A phenylalanine on a short helical stretch, with an arginine about one turn away, marked the binding site on the phage gp6-like head-tail connector protein from Alphaproteobacteria. The starting design was a 65-residue minibinder that lay against this site with two helices. All structures and binding outcomes described here were predicted by computation, and none came from an experiment.

Target sequence: MISLADAKAYIRVDYDDEDLMIERLIAAAGNHLKSIGVNMDADPLPPSVELAQLLLVGHFFDNRDATGATTTSAIDFGVDRLIAPHREQGI

Starting binder sequence: SAEAQRRRDRPELTAFIQPLIRILESNRRARRKNAGDGKLAASLKKIIGLLEASIAMLRVQLAAL

Each step edited the best design so far, called the reference, and an edit was carried forward only when its variant became the new reference.

The first step tried K46L, and predicted binding dropped sharply. Lys46, on the binder's second helix, had formed salt bridges with the target's Asp6 and Glu50. With leucine there, the binder could not be placed reliably on the target. A hydrocarbon side chain probably made a poor partner for this acidic patch, and the edit was discarded.

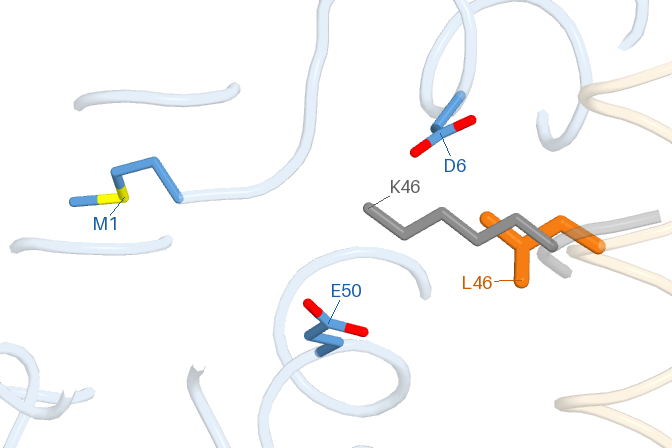
K46L beside target Met1, Asp6 and Glu50, with the old side chain in gray, the new one in orange and target residues in blue. Dashes in these pictures mark polar contacts in a single prediction; a bond that most other predictions lack is treated as absent in the text.

The effect of F16M on modelled binding was a large improvement. Phe16, on the binder's first helix, had rested against target Phe77, whereas methionine reached Gly78, Arg81 and Leu82. Binder Asp9 also gained a salt bridge to target Arg81, Ser26 gained a hydrogen bond to target Arg12, and Leu20 moved onto target Leu51. The flexible side chain may have let the helix settle differently. This variant became the reference.

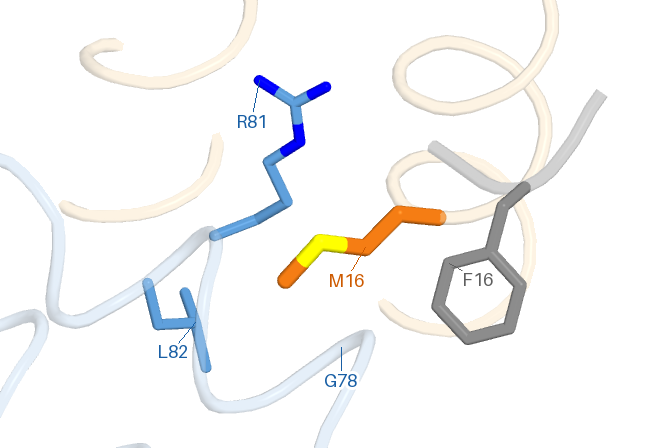
F16M near target Gly78, Arg81 and Leu82, with the old binder laid onto the new pose.

The verdict on D9E with I47R was much poorer predicted binding. Binder Asp9 had paired with target Arg81, and Ile47, on the second helix, had nestled against target Ala9, Tyr10 and Leu54. The variant had no dependable bound arrangement. A charged arginine in that largely nonpolar patch was a plausible cause, although the two edits were not separated.

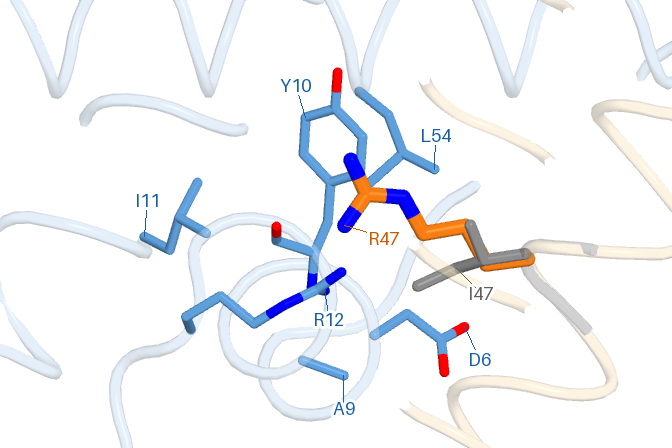
I47R among target Asp6, Ala9, Tyr10 and Leu54, with the variant laid onto the earlier design's pose.

The mutant carrying E12K and M16F was expected to bind more tightly than the reference, and it took over that role. Glu12, on the binder's first helix, had touched target Phe77 and formed a salt bridge with Arg81; lysine kept only the Phe77 contact. The restored Phe16 lay against target Leu55, Gly78 and Leu82. Binder Asp9 lost its own salt bridge and joined Leu13 against target Phe77. Nonpolar contact seemed to have more than repaid the lost ion pairs, but this step alone could not divide the credit.

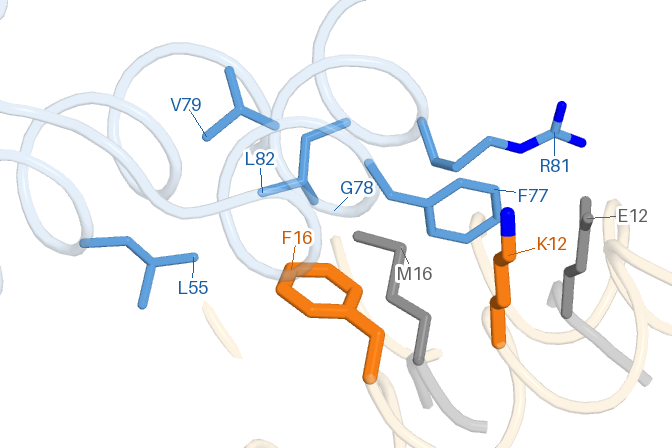
E12K and M16F with target Leu55, Phe77, Gly78, Arg81 and Leu82.

With K12R installed, the design was predicted to be an equivalent binder. Arginine kept the contact with target Phe77 and added a hydrogen bond to Ser73, to no evident benefit. Either long, positive side chain apparently suited the position, and lysine stayed.

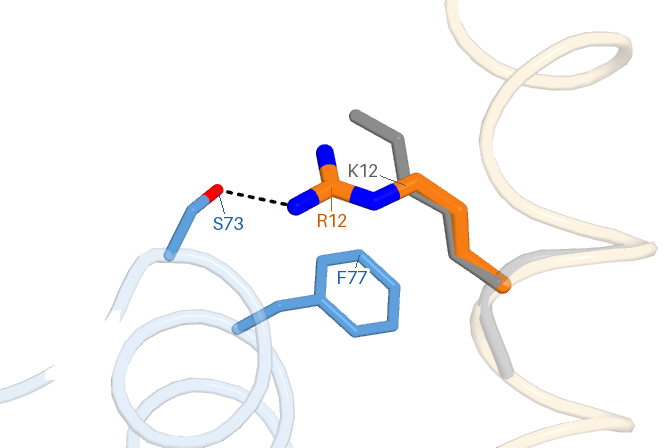
K12R beside target Ser73 and Phe77.

D9V and I47H were tried together, and computed binding fell. Valine preserved the contact with target Phe77. Histidine stayed against target Ala9 and Tyr10 and hydrogen-bonded to the backbone of Asp6, while binder Asn27 lost its hydrogen bond to target Arg12. The polar ring may have fitted less well than isoleucine, though either edit could have contributed.

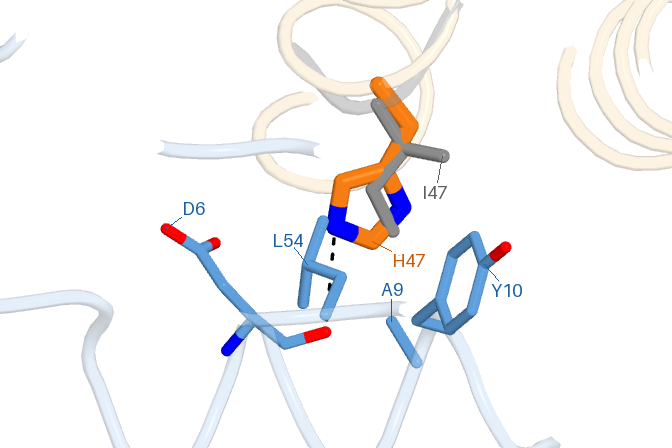
I47H with target Asp6, Ala9, Tyr10 and Leu54.

Judged against the reference, the effect of L13M was a large reduction in predicted binding. Methionine touched target Phe77 and Arg81, just as leucine had, but its neighbours on the first helix rearranged. Binder Asp9 and Lys12 left Phe77, and Phe16 moved from target Leu55 onto Phe77. The branched shape of leucine probably helped to hold the helix in place.

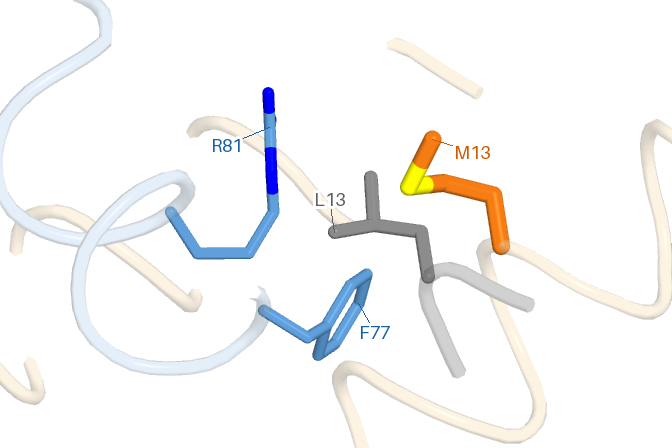
L13M near target Phe77 and Arg81, with the old binder laid onto the new pose.

For I47N, the prediction came down to poorer binding. Asparagine kept the contact with target Tyr10 and hydrogen-bonded to the Asp6 backbone, but it gave up Ala9, and binder Asn27 again lost target Arg12. This single edit suggested that an added hydrogen bond did not replace the nonpolar bulk of isoleucine.

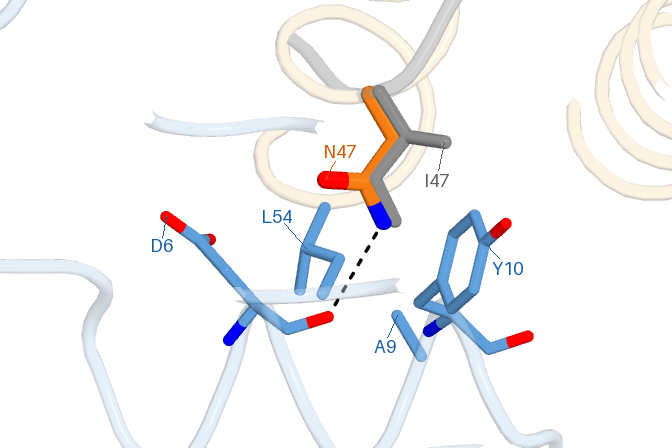
I47N with target Asp6, Ala9, Tyr10 and Leu54.

The I23R and A35E double mutant was expected to bind about as well as the reference. Ile23, on the binder's first helix, had only grazed target Tyr10, whereas arginine lay against it and hydrogen-bonded to both its side chain and its backbone. Binder position 35, in a loop, made no lasting contact in either form. Binder Leu20 lost target Leu55, which may have offset the gains, and neither edit was kept.

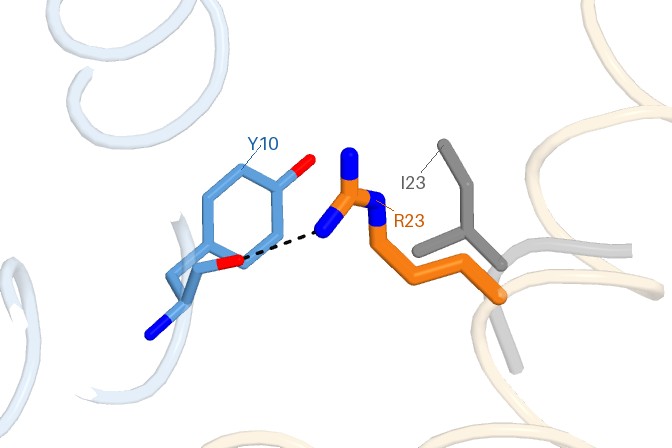
I23R beside target Tyr10.

With K12F and L20Y in place, the design was modelled as a far inferior binder. Phe12 still touched target Phe77. Tyr20 retained leucine's contacts with target Leu51 and Leu55, adding Leu82 and a hydrogen bond to the Gly78 backbone. However, binder Leu13 lost target Phe77 and Arg81, and Asp9 also left Phe77. One or both bulky rings may have displaced this part of the first helix.

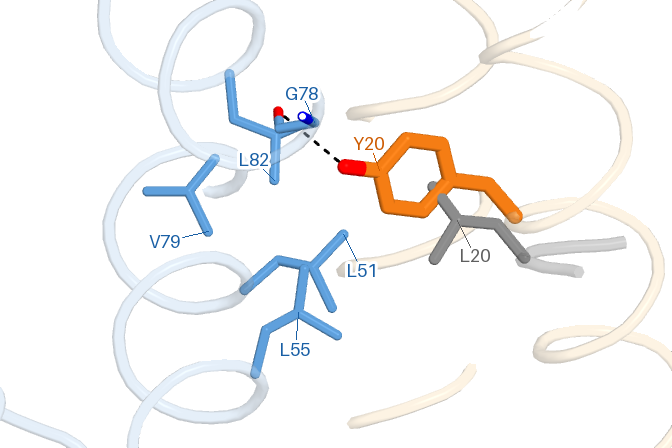
L20Y among target Leu51, Leu55, Gly78, Val79 and Leu82.

The next step tried I47Q, and predicted binding declined. Glutamine touched target Tyr10 and Leu54 and hydrogen-bonded to the Asp6 backbone, but no longer met Ala9. Histidine and asparagine had made the same bond in variants that also fared worse, which pointed to a preference for a nonpolar side chain here.

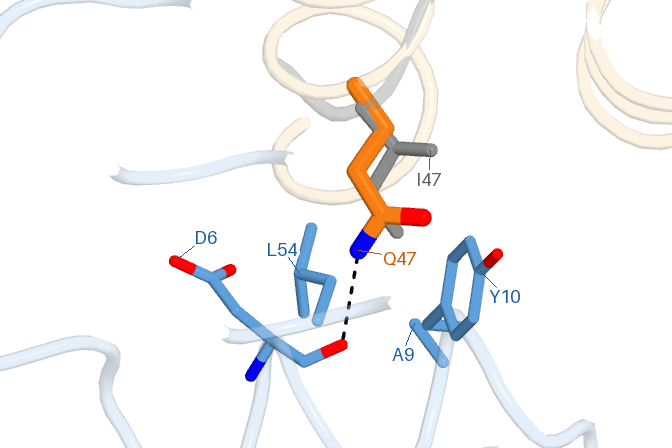
I47Q with target Asp6, Ala9, Tyr10 and Leu54.

The joint effect of N27R and L44Y was a steep reduction in computed binding. Asn27, on the binder's first helix, had hydrogen-bonded to target Arg12, whereas arginine bonded to Tyr10. On the second helix, Tyr44 pressed against target Ala9, which leucine had only brushed. Binder Asp9, Lys12 and Leu13 all lost target Phe77. Repulsion between the new arginine and target Arg12 was possible, but so was crowding by the tyrosine.

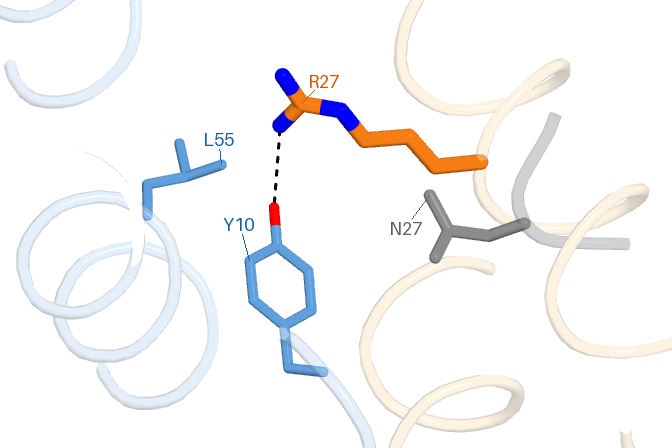
N27R with target Tyr10 and Leu55, with the old binder laid onto the new pose.

The verdict on A30V was that predicted binding was essentially unaffected. Alanine and valine at this first-helix position both made only glancing contact with target Arg12, so the extra bulk probably had little to act on. Alanine was retained.

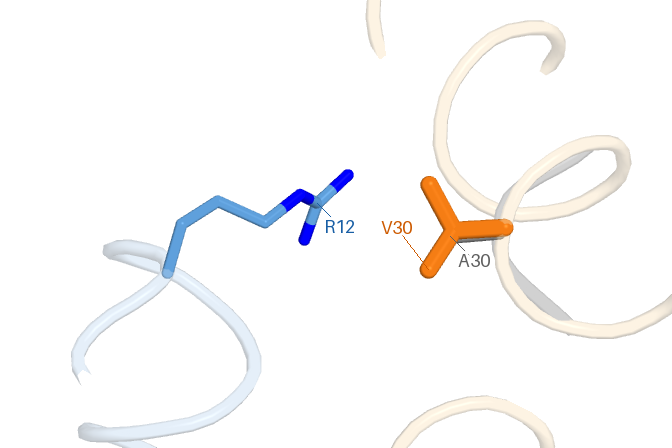
A30V near target Arg12.

The N27E mutant was expected to bind much less tightly than the reference. Although glutamate can pair with arginine, it lost asparagine's hydrogen bond to target Arg12 and found no stable partner. Further along the helix, binder Asp9 and Lys12 left target Phe77, while Phe16 moved onto it. Asn27 thus appeared to help position the whole first helix.

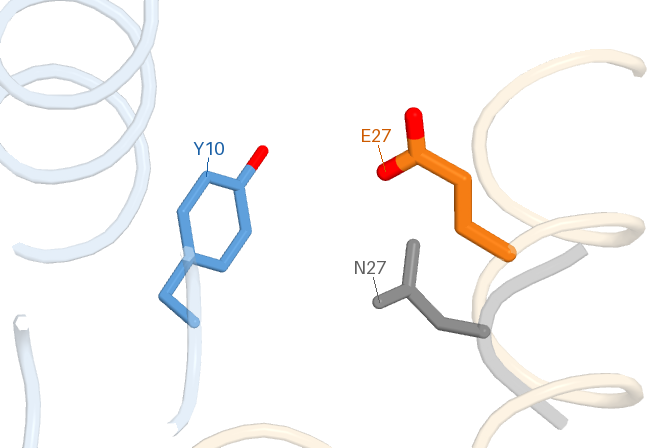
N27E near target Tyr10, with the old binder laid onto the new pose.

With K46R installed, the binder was predicted to match the reference. Arginine kept the salt bridge to target Asp6 but not the one to Glu50. Set beside the leucine result, this suggested that a positive charge near Asp6 mattered more than which residue supplied it. Lysine remained.

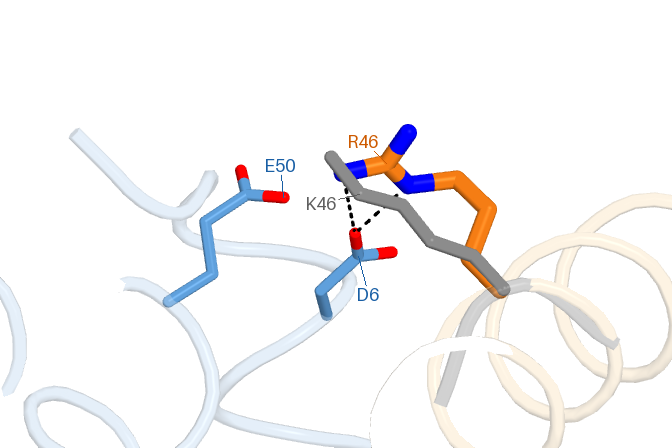
K46R beside target Asp6 and Glu50.

When N27D was tried, modelled binding fell steeply. Aspartate is nearly the same size as asparagine, yet it only skimmed target Tyr10 and Arg12. Binder Asp9 and Lys12 again lost target Phe77, and Phe16 shifted to it from Leu55. The contacts did not explain why no salt bridge formed, but the neutral amide had fared better than every charged replacement tried.

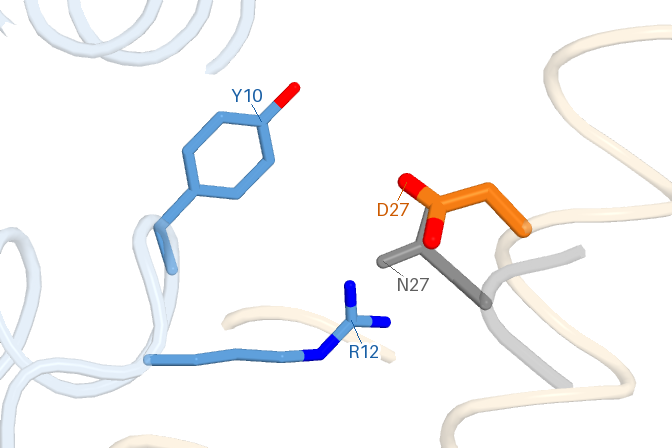
N27D near target Tyr10 and Arg12, with the old binder laid onto the new pose.

The effect of F16M, now made alongside binder Lys12, was a reduction in predicted binding. Methionine kept target Gly78 and Leu82 but exchanged Leu55 for Phe77, which binder Asp9 and Leu13 both lost. The same edit had helped greatly when binder position 12 held glutamate. The preference at position 16 therefore depended on its neighbour one turn away, perhaps because the two together set how the helix lay.

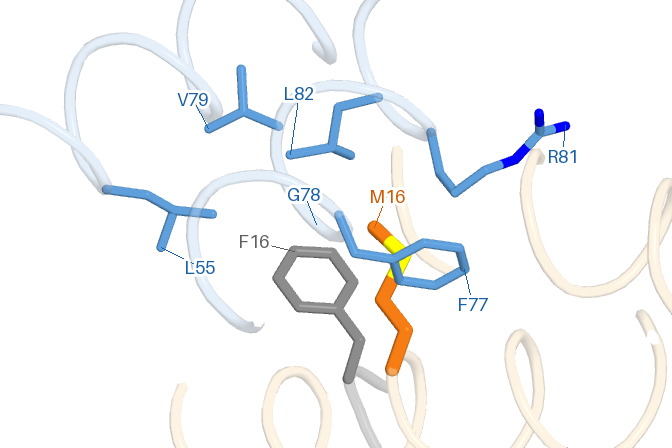
F16M among target Leu55, Phe77, Gly78, Arg81 and Leu82.

For S54L with L65Y, the prediction was far poorer binding. Ser54, on the binder's second helix, had sat against target Ser48, while the terminal Leu65 had no persistent contact. No reliable complex emerged for the variant. Crowding by leucine at position 54 seemed the likelier cause, though neither edit was examined alone.

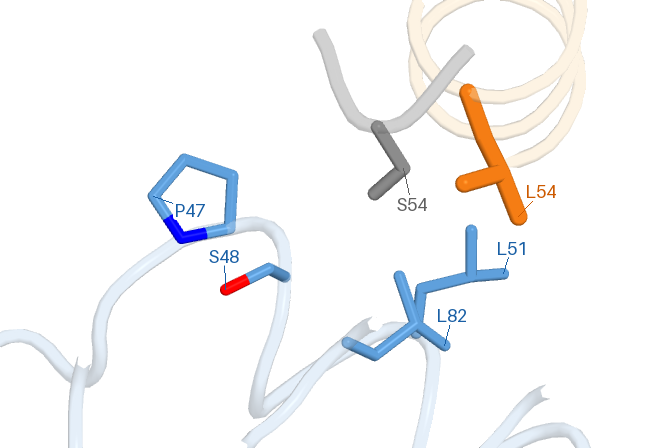
S54L with target Pro47, Ser48, Leu51 and Leu82.

The A53S mutant was expected to bind much as the reference did. Both small side chains rested against target Pro47 from the second helix, and the added hydroxyl appeared to make little difference. The edit was not kept.

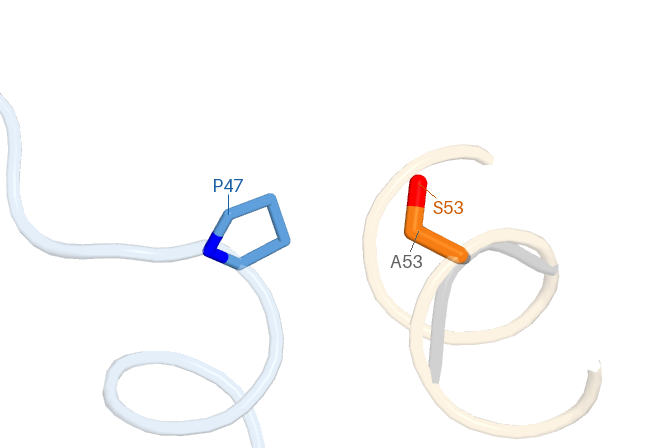
A53S beside target Pro47.

The best design overall was the reference established in the fourth step, which was predicted to bind far better than the starting design. Because M16F had reversed the earlier F16M, its only net change was E12K.

Final binder sequence: SAEAQRRRDRPKLTAFIQPLIRILESNRRARRKNAGDGKLAASLKKIIGLLEASIAMLRVQLAAL

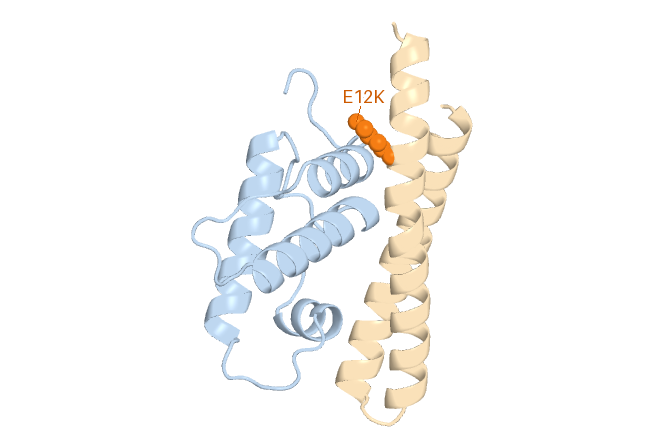
The whole final complex, with the target in pale blue, the binder in pale orange and the side chain changed by E12K as orange spheres.

On the binder's first helix, the predictions favored a long, positive side chain at position 12 and leucine at 13, gathered with Asp9 around target Phe77. In that setting they preferred phenylalanine to methionine at 16, against target Leu55, Gly78 and Leu82, while binder Leu20 covered target Leu51 and Leu55. Neutral Asn27, accompanied by Ser26, supplied hydrogen bonding to target Arg12.

On the second helix, they favored lysine or arginine at 46, facing target Asp6, and nonpolar isoleucine at 47, against target Ala9 and Tyr10. Small residues at 53 and 54 met target Pro47 and Ser48, and the unedited Met57, Leu58 and Gln61 completed the interface around target Arg81 and Leu82.

The predictions argued against charge at binder position 27, polar residues at 47, leucine at 46 and methionine at 13. They also warned against extra bulk at 20 and 54, although that evidence came only from paired edits. New hydrogen bonds did not by themselves improve predicted binding, and variants that drew the early turns of the first helix away from target Phe77 consistently fared worse.